# Mutating an antibody Fv against a Methylobacterium protein

The starting design is an antibody Fv modelled against a Methylobacterium protein of unassigned function, possibly a single domain of it. All structures and binding outcomes described here are computed, not measured.

Target sequence: MCHRLQILIALTLFAFPVQAAGPGRQATGIFERKEDGYEQGVVVKASGASGYVAEFSVGSRGCGGGVTMKGRSTGPRTILFSKTENGQTCRIMARYSPDLRSVALEEDGCLAWHGASCEFQGTLTRKGR

Starting design: VH: QVQLVQSGAEVKKPGASVKVSCKAFGYTFLKYNIHWVRQAPGQGLEWVGWITPYVGYTNYAQKFQGRVTMTRDTSISTAYMELSRLRSDDTAVYYCARNDEYTLYFDIWGQGTMVTVSS VL: DIQMTQSPSSVSASVGDRVTIACRASESIKNDLNWYQQRPGKAPQLLIYASNKLHSGVPSRFSGSGSGTDFTLTINSLQPEDFATYYCQQSRSWHFTFGGGTKLEIK

Modelled complex:
């Protein structure tokens, strides 16, 4: 008889998913990689309660590119950014270091947003504090 | 036959804008960057900026920031340079030239477009 | 921006002469230096790239040398068609710049 009254416990299991799955607000900031004649950048901003918007850039004396994309966390230190335009989908996986002071970017399908000799892919370091 | 063909001469008054076109022939337009270089009468060459035709990324000389806009239409293999708020010292021949993203030299130049700014 | 200084601003010479034109960068550009020839009323034409490499179809009487900040263009045995203005241009920085030009005139 008491087992049916424990449906209230099952309703608490219907509680919303835990929001501990992302790097939080500390993932935001400006990250750069500057090498001889080659620069990469990302500006990461919060967008709503649990989303992100990032502006990716790359430049050299012969190549350039940029894209602004929405992102969602895919793990404690990972954000997947994506954009679909004209039937092409650019994806950038951002994997943060444990201290959130660097981010490794891996791109897929982003050739419509940069030239042939440059790419968003790389490891970028937080600018400033 | 690889060539860049520019639009015809323009006469403008101070404060107006001008838009010069540069059409590419005989090569894959998306594989080369387009640069703009100007030459005032009796003067040397001055780099204005460049555009990547594949994505439309631009970079301008500091002197022209805020007054120049470079665009392209990849469907007709054409690059454009628009210069606003013209003044008499903008009177020059405006050239387009290409380079590829690896060698960075200007191997093909347009014939030039004379832009005259006078009251 | 990297400033490019050419000297002399003009030179008078005769057919058959050897002429040397200098170009100096305000900071090291390694070998990222190009040379162009401009005949009166015409667009510039590439002569030399990467400091010392001849562009296709350029006569061997043209040569370039230098690295870092100091570069030269040499024309051996000057020909009538060589009377033009010559420009150096750096491609090291993202804002390309030209030298002021050297006008080569017949004596």
């Amino acid at each position: 008889m008491c087992h049916r009254l424990q449906i209230l416990i099952a309703l608490t299991l219907f509680a919303f998913p835990v929001q501990a799955a992302g790097p939080g607000r500390q993932a935001t900031g400006i990250f750069e990689r500057k090498e001889d004649g080659y620069e990469q950048g990302v500006v990461v901003k919060a967008s709503g309660a649990s989303g992100y918007v990032a502006e990716f850039s790359v430049g050299s004396r012969g190549c350039g590119g940029g894209v602004t994309m929405k992102g969602r966390s895919t793990g404690p230190r990972t954000i997947l950014f994506s954009k679909t335009e004209n039937g092409q989908t650019c994806r950038i996986m951002a994997r943060y270091s444990p201290d959130l002071r660097s981010v490794a970017l891996e791109e897929d399908g982003c050739l419509a947003w940069h030239g042939a000799s440059c790419e968003f892919q790389g490891t970028l370091t937080r600018k400033g504090r | 036959q690889v060539q860049l063909v520019q639009s015809g001469a323009e006469v403008k008054k101070p404060g107006a804008s001008v838009k010069v076109s540069c059409k590419a022939f005989g090569y894959t337009f998306l594989k080369y960057n387009i640069h703009w270089v100007r030459q005032a009468p009796g003067q040397g060459l001055e780099w204005v900026g460049w555009i990547t035709p594949y994505v439309g990324y631009t970079n301008y000389a500091q002197k022209f920031q805020g007054r120049v806009t470079m665009t392209r239409d990849t469907s007709i293999s054409t690059a454009y340079m628009e210069l606003s708020r013209l003044r008499s010292d903008d009177t020059a021949v405006y050239y387009c030239a290409r380079n590829d993203e690896y060698t960075l030299y200007f191997d093909i130049w347009g014939q030039g477009t004379m832009v005259t700014v006078s009251s | 921006d990297i400033q490019m200084t050419q000297s002399p601003s003009s030179v008078s010479a005769s057919v058959g002469d050897r002429v040397t034109i200098a170009c100096r960068a305000s900071e090291s550009i390694k070998n990222d230096l190009n040379w162009y020839q401009q005949r009166p009323g015409k667009a510039p034409q590439l002569l030399i790239y990467a400091s010392n490499k001849l562009h296709s179809g350029v006569p061997s009487r043209f040569s370039g040398s230098g690295s870092g900040t100091d570069f030269t263009l040499t024309i051996n045995s000057l020909q009538p068609e060589d009377f033009a203005t010559y420009y150096c241009q750096q491609s090291r920085s993202w804002h390309f710049t030209f030298g002021g030009g050297t006008k080569l005139e017949i004596k």

Numbering runs sequentially along each chain and follows no antibody scheme. Binder residues carry the prefix VH or VL, and all others belong to the target.

The Fv sits over a glycine-rich stretch of the target around R61. That arginine forms a salt bridge with VL D32, hydrogen bonds to the backbone of VL S91, rests against VH L104 and lies near the like charge of VL R92. VL W94 covers G37, E39, G59 and S60. VH N33 hydrogen bonds to the backbone of G62, VH W50 lies over G62 and C63, and VH Y57 meets G64.

A second target segment runs from L111 to S117. VH Y54 and VH V55 in CDR-H2 engage its short helix, while VH E101 and VH Y102 in CDR-H3 reach the loop that follows. Each design is compared with the current lead, which at first is this starting Fv.

## VL S91→D

Against the target, VL S91→D is predicted to be a large regression from the current lead. The serine, in CDR-L3, bonds to R61 through its backbone, which aspartate could also do in principle. The mutant cannot be placed reliably on the target, so the cause is unclear. An acid near an arginine is evidently no automatic gain.

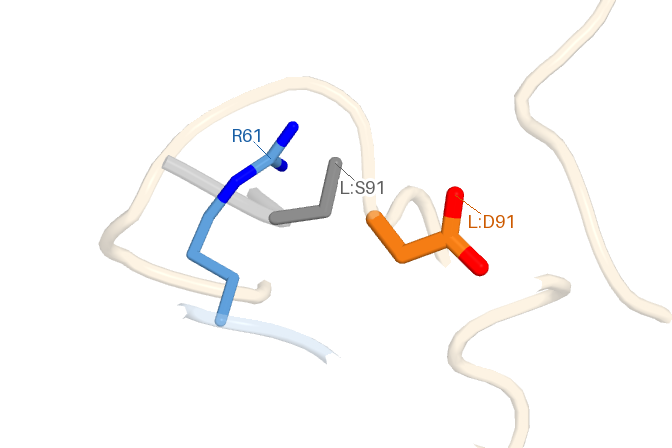
VL S91→D beside target R61, with the old side chain in gray, the new one in orange and target residues in blue. Each close-up shows one of several predicted models, with close polar atoms joined by dashes; the description keeps to bonds found in a majority of the models.

## VL D32→Q

The predicted affinity conferred by VL D32→Q trails that of the current lead by a wide margin. Glutamine is longer than this CDR-L1 aspartate and lacks the charge that pairs with R61. Loss of the salt bridge is the likely cause, although the mutant's binding geometry is uncertain.

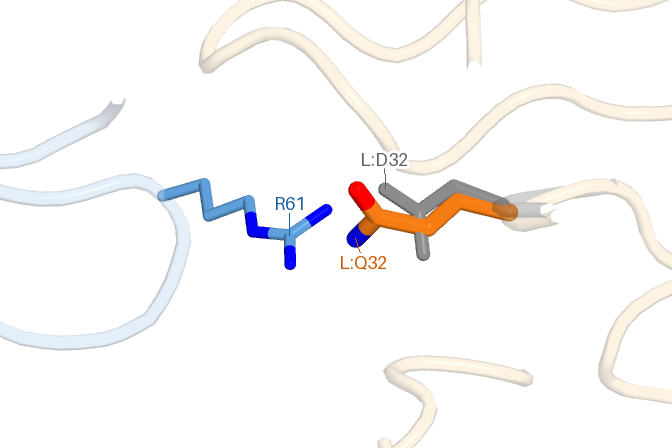
VL D32→Q near target R61, with the variant overlaid on the earlier design's pose.

## VL D32→A

Note that VL D32→A is expected to weaken the complex. Alanine offers R61 neither a charge nor a side-chain hydrogen bond, and no dependable pose emerges. With both a long and a short neutral replacement falling behind, the carboxylate appears to be what matters.

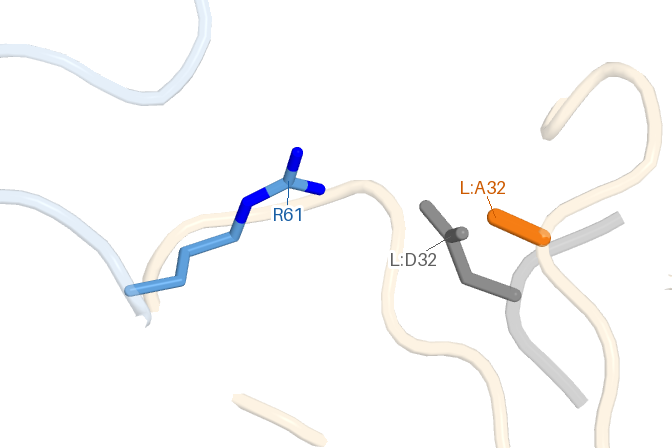
VL D32→A beside target R61.

## VH Y102→K

Due to VH Y102→K, the modelled interaction is undermined. The tyrosine rests against S117, and lysine replaces its broad ring with a flexible, charged chain. That plausibly makes a poorer packing surface, but the model is too uncertain to show where the lysine goes.

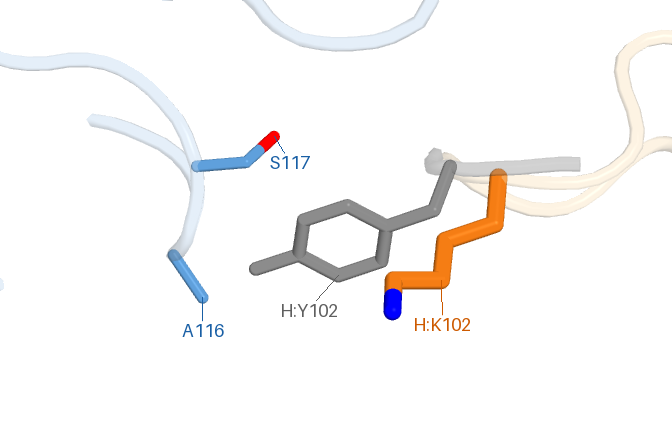
VH Y102→K with target A116 and S117.

## VH Y57→W

Under VH Y57→W, the computed affinity moves sharply downward. This CDR-H2 tyrosine lies on G64, where the lack of a side chain lets a ring approach the backbone closely. Tryptophan is also aromatic but may be too bulky here, an idea left unconfirmed without a reliable pose.

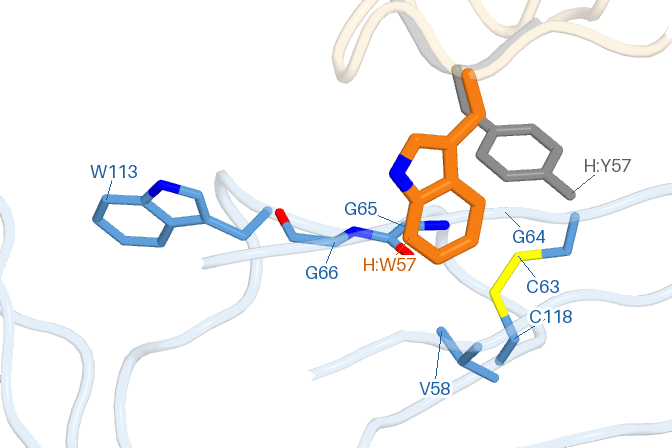
VH Y57→W overlaid on the earlier design's pose, near target V58, G64, G65 and W113.

## VL W94→L

The design with VL W94→L is a predicted improvement on the current lead. The tryptophan in CDR-L3 spreads across G37, E39, G59 and S60, whereas leucine settles against R61, and VL F96 now reaches that arginine too. The smaller hydrophobic side chain may let the loop fit more closely around R61. This mutation is carried forward.

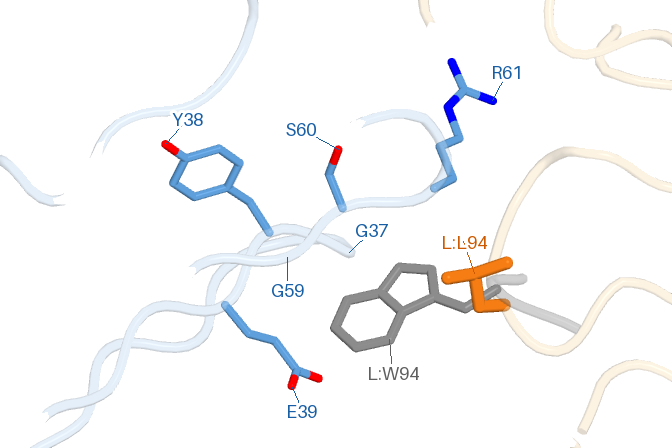
VL W94→L among target G37, E39, G59, S60 and R61.

## VH Y57→N

The modelled affinity with VH Y57→N falls far short of the current lead's. In that lead, the tyrosine spans V58, G64 and G65. Asparagine touches only G65, where it adds a hydrogen bond to the backbone. That bond apparently cannot repay the loss of the ring's broad coverage.

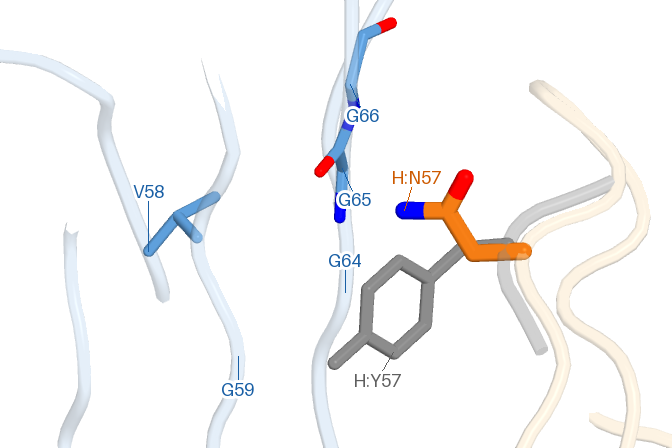
VH Y57→N with target V58, G64 and G65.

## VH E101→S

VH E101→S is expected to weaken the complex greatly. The glutamate lies against G62 and A116, and hydrogen bonds to the backbone of A116 and S117 as well as the S117 side chain. Serine is uncharged and probably too short to reproduce this network, though the mutant has no trustworthy placement.

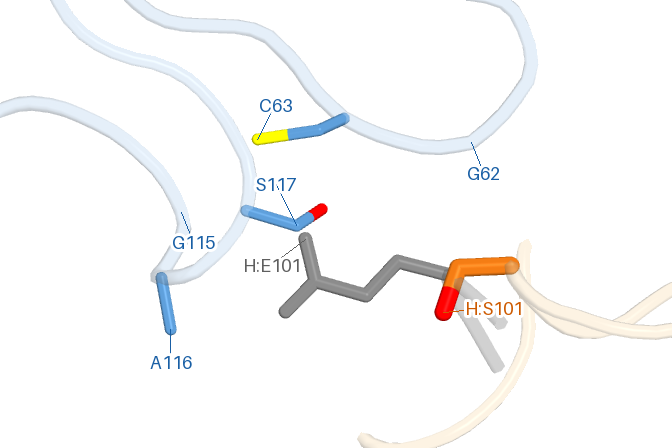
VH E101→S with target G62, A116 and S117.

## VH Y57→R

With VH Y57→R, the predicted interaction is severely undermined. Arginine puts a mobile positive charge where the ring covers V58, G64 and G65, and its own contacts remain unresolved. Taken with tryptophan and asparagine, it suggests that this patch suits the particular size and shape of tyrosine.

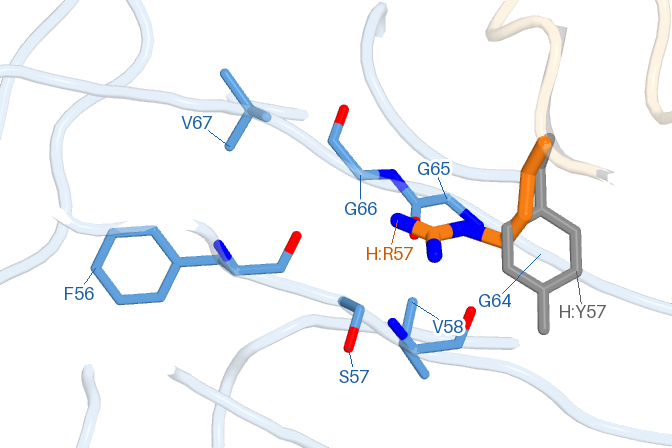
VH Y57→R overlaid on the earlier design's pose, near target V58, G64, G65 and G66.

## VL D32→Q alongside VL L94

Under VL D32→Q, now made in the lead carrying VL L94, the computed affinity drops. The salt bridge gives way to a glancing contact between glutamine and R61. VL L94 gains contact with S60, but this seemingly does not offset the missing charge pair.

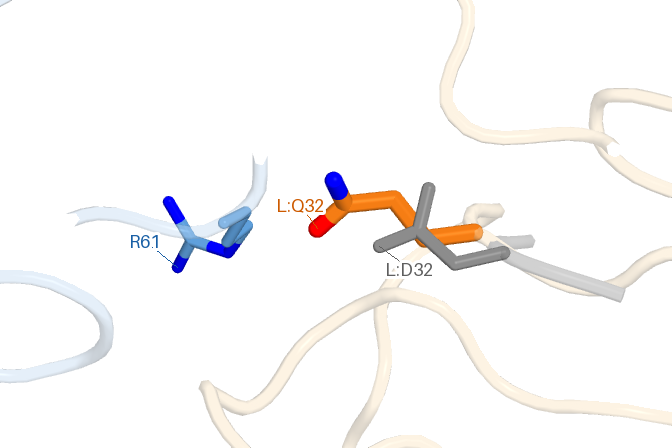
VL D32→Q next to target R61.

## VH V55→I

VH V55→I is a step back from the current lead in predicted binding. Isoleucine keeps the valine's contact with W113 and extends to G65, while VH Y57 loses its own contact with G65. The extra carbon may simply crowd a neighbour that already uses that surface well.

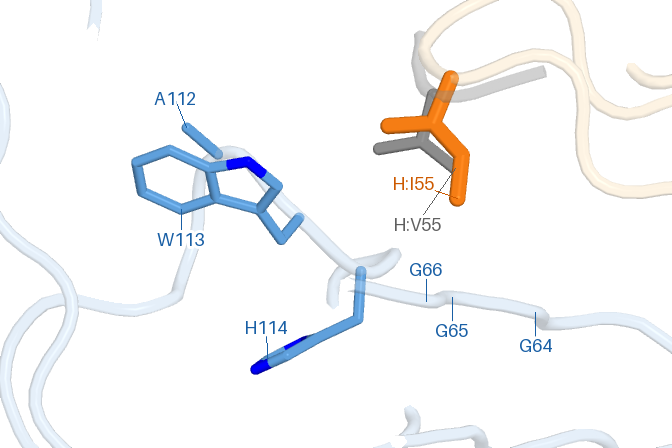
VH V55→I with target G65 and W113.

## VL R92→G

The predicted affinity conferred by VL R92→G exceeds that of the current lead. In the lead, this CDR-L3 arginine forms a salt bridge with D36 but also sits near the positive R61. Glycine only grazes both. VL L94 gains contacts with G37, E39 and S60, while VH Y57 leaves G65 and VL F96 leaves R61.

Relief of charge repulsion, perhaps helped by a more flexible loop, seems to outweigh the lost salt bridge. The mutation joins VL W94→L in the lead.

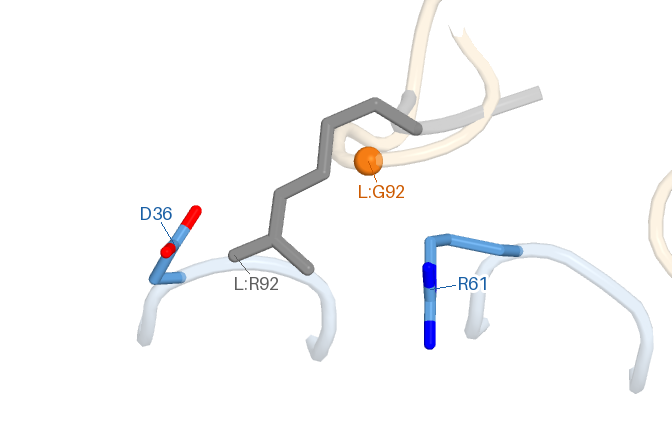
VL R92→G with target D36 and R61.

## VH Y54→K

Note that VH Y54→K is expected to strengthen the complex. In the current lead, the tyrosine hydrogen bonds to the backbone of G64 and G115 and leans on H114 and G115. Lysine bonds instead to the backbone of L111 and H114, and VH V55 gains contact with H114.

Backbone carbonyls are often exposed at the end of a helix, which may explain why a positive amine suits this spot. This mutation is also kept.

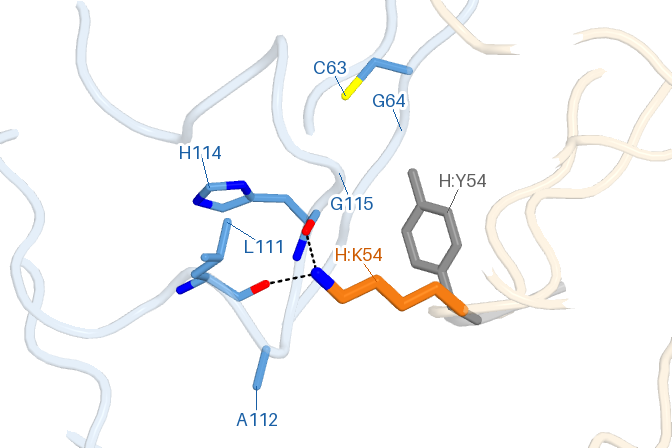
VH Y54→K with target G64, L111, H114 and G115.

## VH V55→H

Owing to VH V55→H, the modelled interaction loses strength. Like valine, histidine contacts W113 and H114, and it adds G65 and a hydrogen bond to the H114 backbone. VH Y57 also gains a bond to E39 and contact with V58.

However, VH K54 loses its backbone bonds to L111 and H114, and VH E101 no longer packs against A116. As with isoleucine, a larger residue here appears to gain contacts at its neighbours' expense.

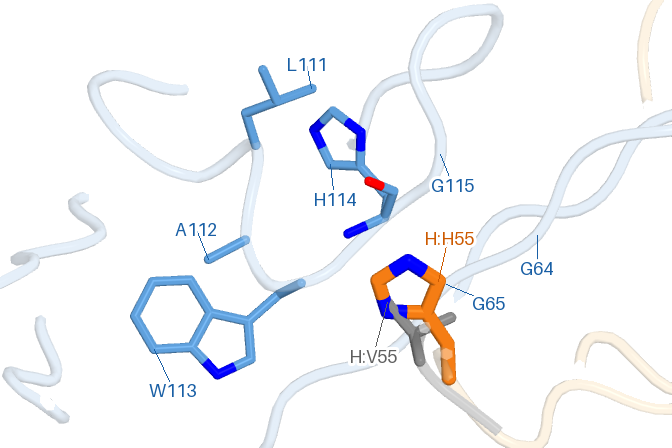
VH V55→H with target G65, L111, W113 and H114.

## VH Y102→N

Under VH Y102→N, the predicted affinity moves downward. The tyrosine's contact with S117 disappears, and asparagine finds no lasting partner. VH K54 picks up A112, while VH V55 loses H114. Together with the lysine result at this position, this suggests that the ring's reach and surface are useful.

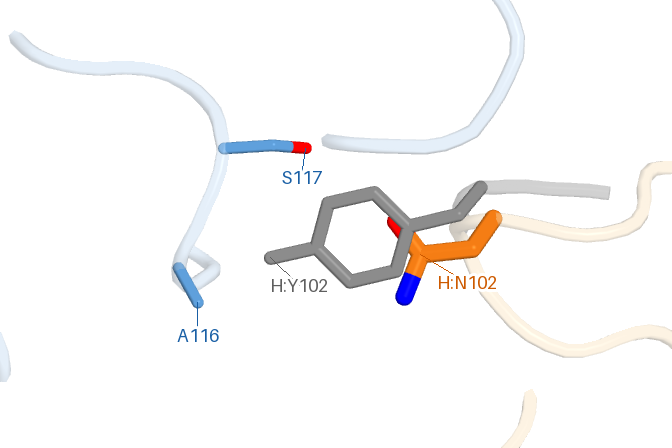
VH Y102→N with target A116 and S117.

## VH T52→D

Against the target, VH T52→D is a computed regression from the current lead. This CDR-H2 threonine only brushes G64, and aspartate is similarly marginal against G64 and G115. Elsewhere, VH W50 loses contact with R61. The direct contacts explain little, though an unpaired charge beside the interface may carry a cost.

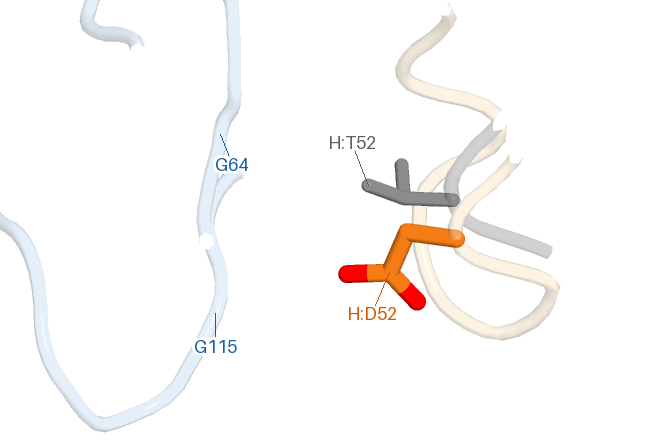
VH T52→D with target G64 and G115.

## VH E101→Y

The affinity predicted for VH E101→Y lags far behind that of the current lead. Tyrosine removes the carboxylate that bonds to A116 and S117, and the mutant's position on the target is uncertain. Since both small serine and large tyrosine fare badly, a hydroxyl seems a poor substitute for glutamate's charge and geometry.

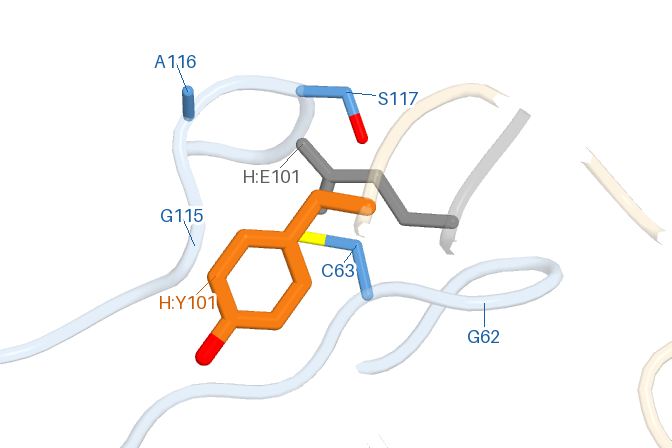
VH E101→Y with target G62, A116 and S117.

## The final lead

The best design overall is VL W94→L/VL R92→G/VH Y54→K. It is predicted to bind far better than the starting Fv, and its interface is modelled with confidence.

Final sequence: VH: QVQLVQSGAEVKKPGASVKVSCKAFGYTFLKYNIHWVRQAPGQGLEWVGWITPKVGYTNYAQKFQGRVTMTRDTSISTAYMELSRLRSDDTAVYYCARNDEYTLYFDIWGQGTMVTVSS VL: DIQMTQSPSSVSASVGDRVTIACRASESIKNDLNWYQQRPGKAPQLLIYASNKLHSGVPSRFSGSGSGTDFTLTINSLQPEDFATYYCQQSGSLHFTFGGGTKLEIK

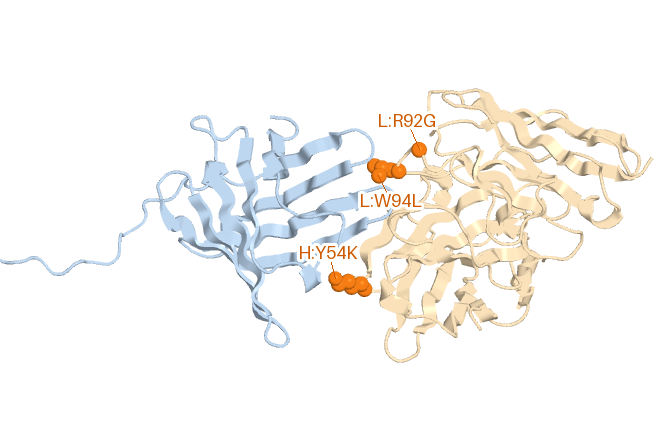
The whole final complex, with the target in pale blue, the binder in pale orange and the side chains that differ from the start as orange spheres.

## What this target wants from a binder

The predictions favor a site built around target R61. An aspartate at VL 32 supplies the countercharge, the backbone of VL S91 adds a hydrogen bond, and VH W50, VH L104 and VL L94 provide hydrophobic packing. Nearby, leucine is preferred to tryptophan at VL 94, and glycine to a like-charged arginine at VL 92.

Much of the remaining interface recognizes target backbone. Along the glycine-rich stretch, VH N33 bonds to G62 and tyrosine is the favored residue at VH 57. From L111 to S117, the models favor lysine at VH 54 and glutamate at VH 101 for hydrogen bonding, with a compact valine at VH 55 and a tyrosine ring at VH 102 for packing.

The predictions argue against neutralizing VL D32 or VH E101, adding aspartate at VL 91 or VH 52, enlarging VH V55, and replacing VH Y57 or VH Y102. They suggest weighing any new contact against what it costs the neighbouring residues.